Side-chain swaps in a nanobody against an Actinomycetes head-tail adaptor protein

The target, the head-tail adaptor protein: MMFYGESVVVRTAGTVTDPYSGQAVPSWDATPIERTVDNVLVADGGSTEPQQDARNSVDSDFDLIFQAGSVPPSAQDRVVVRGLVCEVAGRPFLWRWPGSGDDAGTVVKVKIREG

The starting nanobody binder, numbered sequentially along its chain: QVQLVESGGGLVQAGGSLRLSCAVSGRTSRVISVGWFRQAPGKEREFVAGIILAFDKTYVADSAKGRFTISRDNAKNSVYLQMDSLKPEDTALYYCAADVTPNSPGIPLSLDADYWGQGTQVTVSS

Modelled complex:
């Protein structure tokens, strides 16, 4: 059968008070903020490069496509994919429909975070 | 590998309808998007309609909007293009195209799509 979407969990670092400034700052030592995103396309990642253009080569374990209108992870977030904690690799980028340029989704490449 | 086989083309009068089919075989679990392109004699190949399978999200090019509908049948591993209110300017060779994972960033279903069918001819007489 052709692809169906999967659910992933986006983790954003929690906050702690910076003893230097007194301001809330992100920390992975704090409890992360979690949100589940449904209907994410989860595809095998890889180092397969375009034959004619290696500029966009980013090694990834999964390539995630978030549909238009959902909130994709930021570059600093972690994503739990099939029970595996992953980090965002490279910069997320937009997928756009031909002609119109309408937002077709956001591509996020991730790598498994091994302890 | 993925193979794409189009069918359903033919000769039809203006105002008529046709349904094109794209049968997808091989590593079908790797296919993320399927779409239709067309090429009229002397013209460049152009996008007609596409579907991102995981989202059931479709898009139809402006030239066909309101007249063409793209759909899928997972049980048959097939994608369809229903073409209504056909015009002579719709005459072209229609190609099915597919993207698989992992793939290039940018746009779904471009002229650099990973796999292409051999095409099916649609001829609309005035």
């Amino acid at each position: 059968m052709m692809f169906y979407g999967e659910s992933v969990v986006v983790r954003t670092a929690g906050t702690v008070t910076d003893p230097y400034s007194g301001q809330a700052v992100p920390s992975w030592d704090a409890t992360p903020i979690e949100r589940t995103v449904d209907n994410v396309l989860v595809a095998d990642g890889g180092s397969t490069e375009p034959q004619q253009d290696a500029r966009n080569s980013v090694d990834s374990d999964f390539d995630l496509i978030f549909q238009a209108g959902s909130v994709p992870p930021s570059a600093q977030d972690r994503v739990v994919v099939r029970g595996l904690v992953c980090e965002v690799a490279g910069r997320p980028f937009l997928w756009r429909w031909p002609g119109s340029g309408d937002d077709a989704g956001t591509v996020v490449k991730v790598k498994i975070r091994e302890g | 590998q993925v193979q794409l086989v189009e069918s359903g083309g033919g000769l039809v009068q203006a105002g008529g309808s046709l349904r094109l089919s794209c049968a997808v075989s091989g590593r079908t679990s790797r296919v993320i998007s399927v779409g239709w392109f067309r090429q009229a004699p002397g013209k460049e190949r152009e996008f007609v309609a596409g579907i991102i399978l995981a989202f059931d999200k479709t898009y139809v090019a402006d030239s066909a909007k309101g007249r063409f509908t793209i759909s899928r049948d997972n049980a048959k591993n097939s994608v369809y293009l229903q073409m209504d209110s056909l015009k002579p300017e719709d005459t072209a060779l229609y190609y099915c195209a597919a993207d698989v994972t992992p793939n290039s960033p940018g746009i779904p279903l471009s002229l650099d799509a990973d796999y292409w069918g051999q095409g099916t001819q649609v001829t609309v007489s005035s």

All structures and binding outcomes here come from computation, not measurement.

Problem. Binder Y59 in CDR2 lies against target W97 and S100, hydrogen-bonding to the latter. I107 in CDR3 only grazes target W95, R96 and P98. What does Y59W/I107V do?

Solution. Predicted binding is about the same, so the starting design remains the current lead. W59 keeps target W97 and trades S100 for P98, which V107 also meets. New nonpolar contact may offset the lost hydrogen bond.

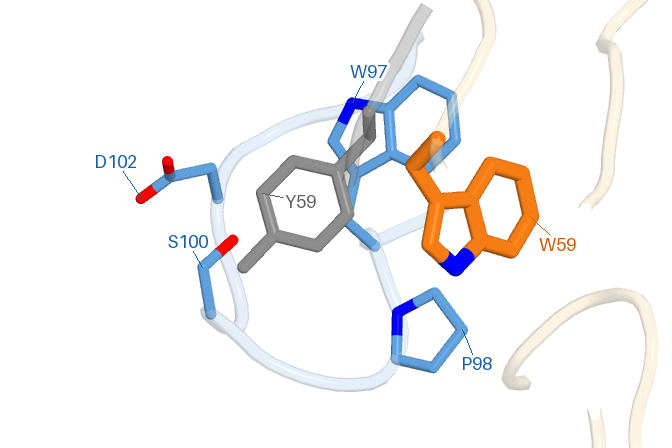
Y59W beside target W97, P98 and S100, with the old side chain gray, the new one orange and target residues blue. Only one of the repeated predictions is pictured each time, with dashes for its possible hydrogen bonds; a bond that most other predictions lack is treated as absent in the text.

Problem. Binder N103 in CDR3 has no consistent target partner. How does N103R fare?

Solution. It ranks about level and is not kept. R103 reaches target R55, where repulsion between two positive charges may cancel the added contact.

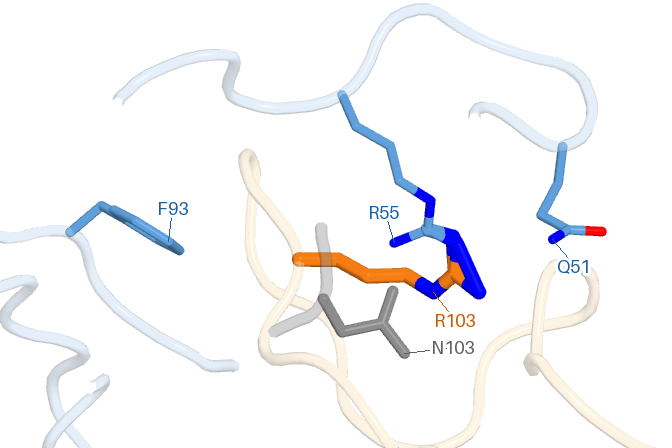
N103R near target Q51, R55 and F93, with the old binder overlaid on the new pose.

Problem. Binder S29 in CDR1 brushes target M1 and F3, while A54 in CDR2 rests on target L41. What follows from S29L/A54F?

Solution. The modelled interaction is essentially unchanged, and neither swap is retained. L29 stays peripheral, while F54 spreads across target F3, Y4, G5, N39, V40 and L41. Binder F55 loses target L41, so the new ring may partly displace its neighbour.

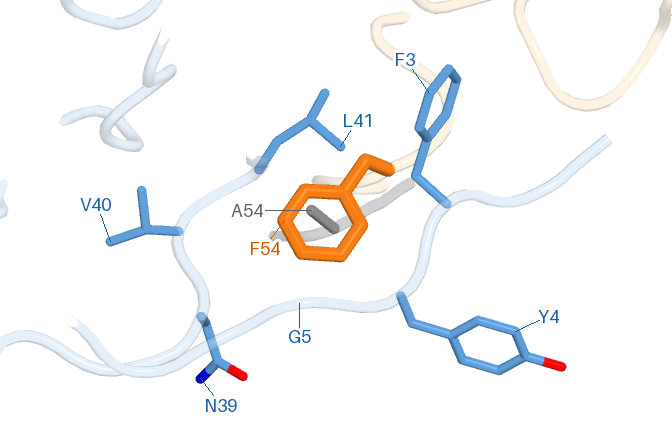
A54F among target F3, Y4, N39 and L41.

Problem. Binder F55 in CDR2 sits against target L41, I65 and Q67, and S29 skims target M1 and F3. What happens with S29V/F55D?

Solution. The variant is predicted to bind far more weakly and is dropped. Its position on the target is too uncertain to assign contacts. Putting a charge where a ring covered a largely hydrophobic patch is the likely cost, though neither swap is tested alone.

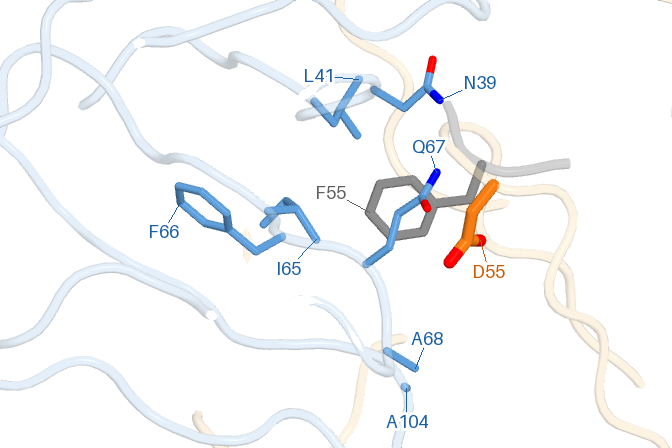
F55D with target L41, I65 and Q67.

Problem. In CDR3, binder P102 touches target D63, and P108 meets target W95, R96, W97 and A104. How does P102Y/P108V compare?

Solution. It is predicted to bind more tightly and becomes the current lead. Y102 hydrogen-bonds to target D63 and K109 and contacts target I65, W95 and V107. V108 lies against target W95 and W97 and forms a backbone hydrogen bond with target R96. Unlike proline, valine has a backbone NH to offer that strand, but either swap could explain the gain.

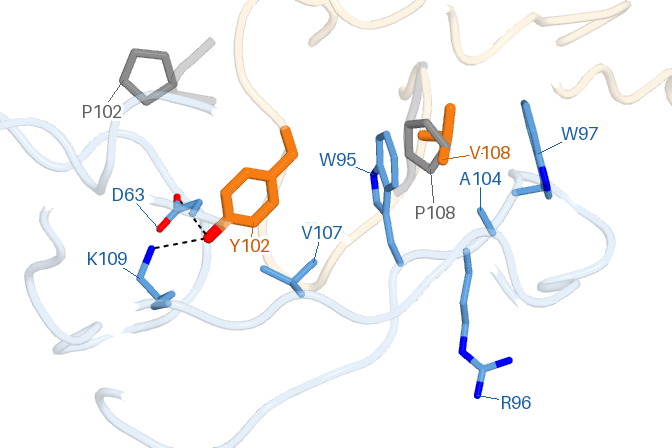
P102Y/P108V near target D63, W95, R96 and K109, with the old binder overlaid on the new pose.

Problem. Binder I32 in CDR1 now contacts target L41 and W95, while N103 still lacks a regular partner. What does I32T/N103G do?

Solution. The ranking hardly moves, and the current lead stays. T32 touches target F3 and L41, and G103 makes no lasting contact. Threonine's branched shape may substitute adequately for isoleucine.

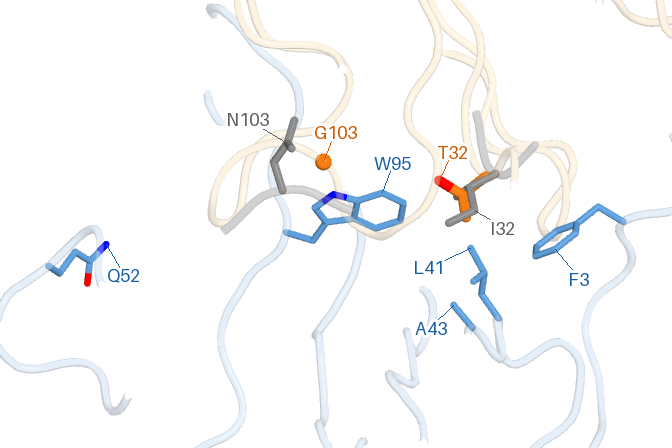
I32T/N103G with target F3, L41, Q52 and W95.

Problem. Binder I32 leans on target L41 and W95. V108 contacts target W95 and W97 and bonds to the target's R96 backbone. What comes of I32Y/V108I?

Solution. This is a poorer predicted binder and is set aside. Both positions keep their partners, with Y32 adding target I65 and I108 adding target A104. However, binder I52 loses target W95, and binder Y59 loses target D102. The extra bulk may unsettle neighbouring contacts.

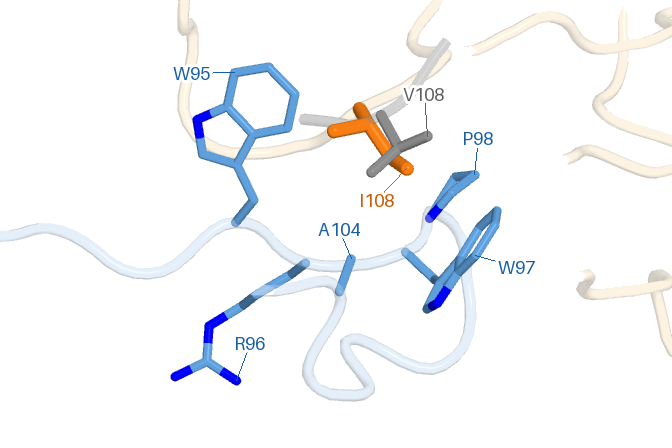
V108I beside target W95, R96, W97 and A104.

Problem. Binder I107 rests against target P98. What is the effect of I107T?

Solution. The modelled interaction gets weaker, so the current lead keeps isoleucine. T107 still meets target P98, while binder A54 loses target F3. A smaller, more polar side chain probably covers the proline ring less well.

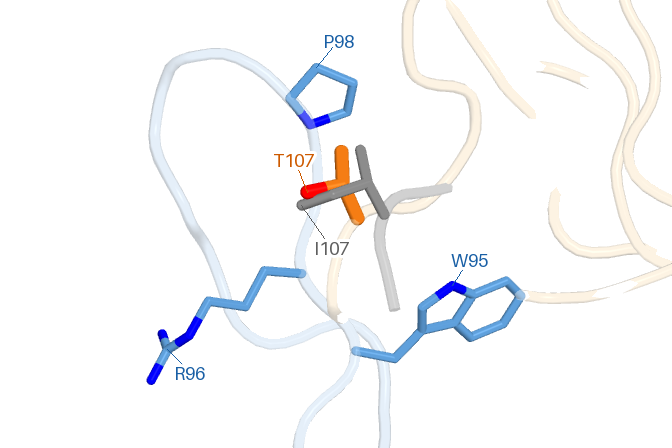
I107T near target W95, R96 and P98.

Problem. Binder A54 touches target F3 and L41, and S104 in CDR3 grazes target D53. Where does A54I/S104A rank?

Solution. It ranks lower and is discarded. I54 retains only target L41, and A104 brushes target F93. Binder V24 and L53 both lose target M2. Since a variant with phenylalanine at 54 is tolerated, branching near the backbone seems a likelier problem than size, though S104A may contribute.

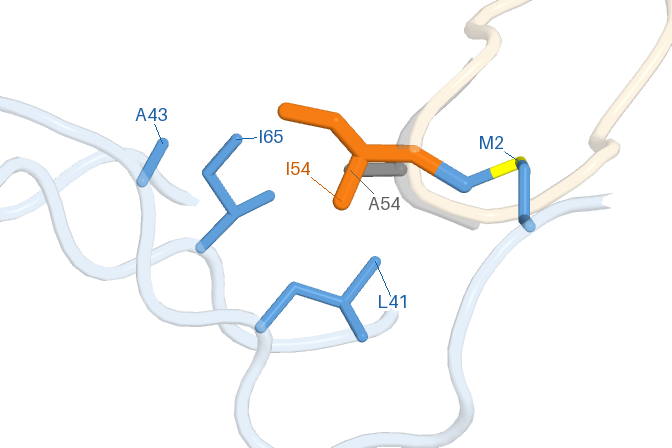
A54I near target M2, L41 and I65, with the old binder overlaid on the new pose.

Problem. Binder F55 now contacts target N39, L41, I65 and Q67, and I107 sits on target P98. What does F55W/I107T do?

Solution. The variant is predicted to bind better, and both swaps enter the current lead. W55 covers target L41, I65, F66, Q67 and W95 and hydrogen-bonds to the target's N39 backbone. T107 stays on target P98. Because I107T alone ranks lower, the gain probably comes from tryptophan, which offers a broader ring and an NH donor.

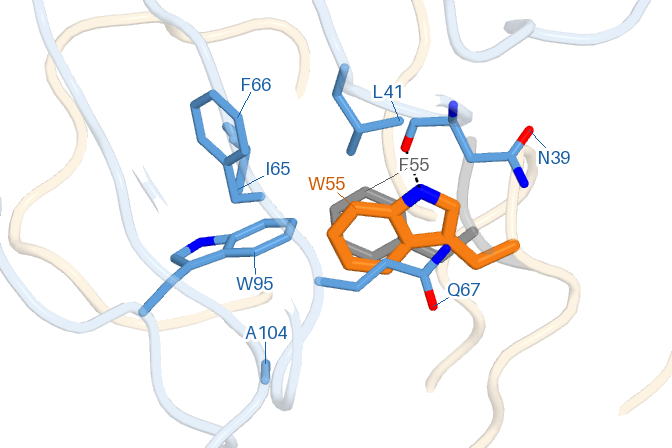
F55W among target N39, L41, I65, F66, Q67 and W95.

Problem. In the current lead, binder Y102 touches only target D63, without its earlier hydrogen bonds. What happens with Y102P?

Solution. The modelled interaction gets stronger, and this variant becomes the current lead. The restored proline contacts target D63, I65, W95 and V107. With binder W55 and V108 present, its compact, rigid ring may fit better than tyrosine. A swap accepted as part of a pair can be worth retesting alone.

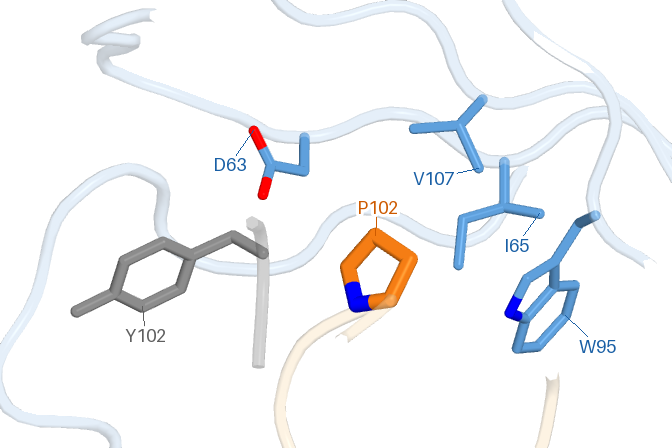
Y102P beside target D63, I65, W95 and V107, with the old binder overlaid on the new pose.

Problem. Binder G106 in CDR3 shares a backbone hydrogen bond with target R96. How does G106L fare?

Solution. It is predicted to bind worse, so glycine stays. L106 keeps the bond and adds target F93, so the contacts do not explain the decline. The loop may need a backbone shape that glycine adopts more easily.

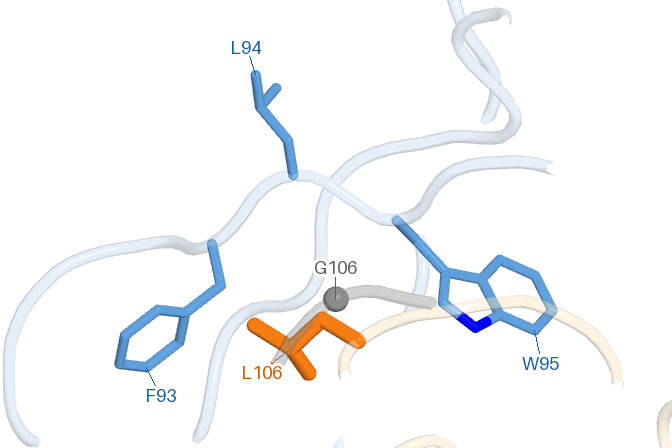
G106L near target F93, L94 and W95.

Problem. Binder L109 in CDR3 makes only glancing contact with target P98. What does L109V do?

Solution. Predicted binding holds steady, and the swap is not adopted. V109 likewise just skims target P98, suggesting that this edge position contributes little.

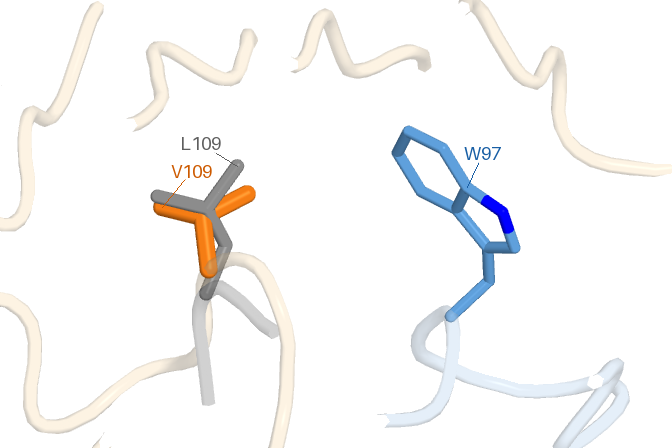
L109V with target W97.

Problem. Binder T101 in CDR3 brushes target D44 and D63. V108 lies along target W95, R96 and W97, with its backbone bond to R96. What follows from T101S/V108P?

Solution. The variant ranks about the same, leaving the current lead in place. S101 grazes target D63. P108 gives up the backbone bond but keeps all three neighbours and adds target A104. That bond therefore seems dispensable here, perhaps balanced by proline's packing or by T101S.

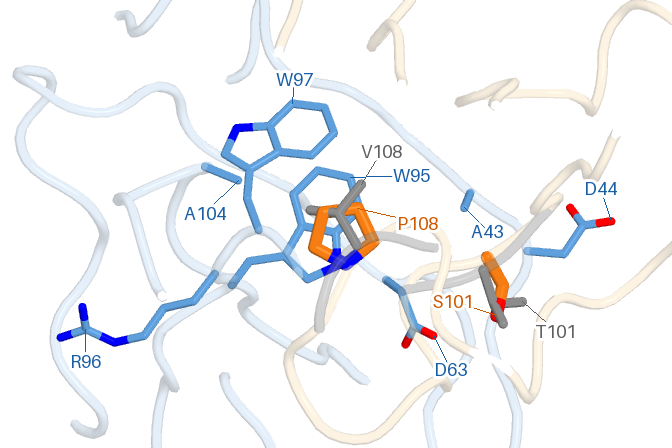
T101S/V108P with target D44, D63, W95, R96 and W97.

Problem. Binder S33 in CDR1 lightly touches target W95, and L53 in CDR2 rests on target M1. How does S33I/L53G compare?

Solution. It is a far poorer predicted binder and is not kept. I33 reaches target W97, while G53 only brushes target F3. Binder R30 loses its salt bridge to target D44, T28 its hydrogen bond to target M1, and I52 its contact with target W95. Added bulk at 33, a looser CDR2, or both may shift the loops.

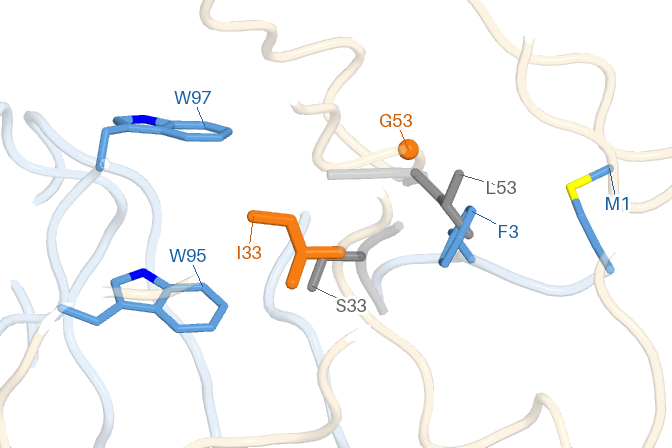
S33I/L53G near target M1, F3, W95 and W97.

The best design overall carries F55W/I107T/P108V. It is predicted to bind far better than the start, with a confidently modelled interface.

Its sequence: QVQLVESGGGLVQAGGSLRLSCAVSGRTSRVISVGWFRQAPGKEREFVAGIILAWDKTYVADSAKGRFTISRDNAKNSVYLQMDSLKPEDTALYYCAADVTPNSPGTVLSLDADYWGQGTQVTVSS

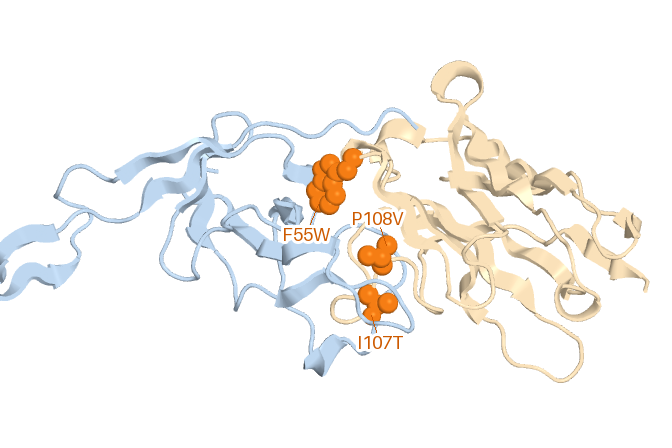
The whole final complex, with the target pale blue, the binder pale orange and the side chains changed by F55W/I107T/P108V as orange spheres.

The predictions favor a large aromatic at binder position 55, with tryptophan the best tried, covering target L41 and I65 and bonding to the target's N39 backbone. In CDR3 they favor proline at 102 once W55 is present, glycine at 106 against the target's R96 backbone, and valine or proline at 108 beside target W95 and W97. Binder T107 appears to be a passenger, as isoleucine ranks higher in the direct comparison.

Around this core, the favored design keeps binder F47, I52 and Y59 on target W97, L53 on the target's N-terminus, and R30 paired with target D44. Binder positions 103 and 109 appear tolerant. The predictions argue against leucine at 106 and, with less certainty because the swaps come in pairs, against aspartate at 55, glycine at 53, isoleucine at 54, and added bulk at 32, 33 or 108.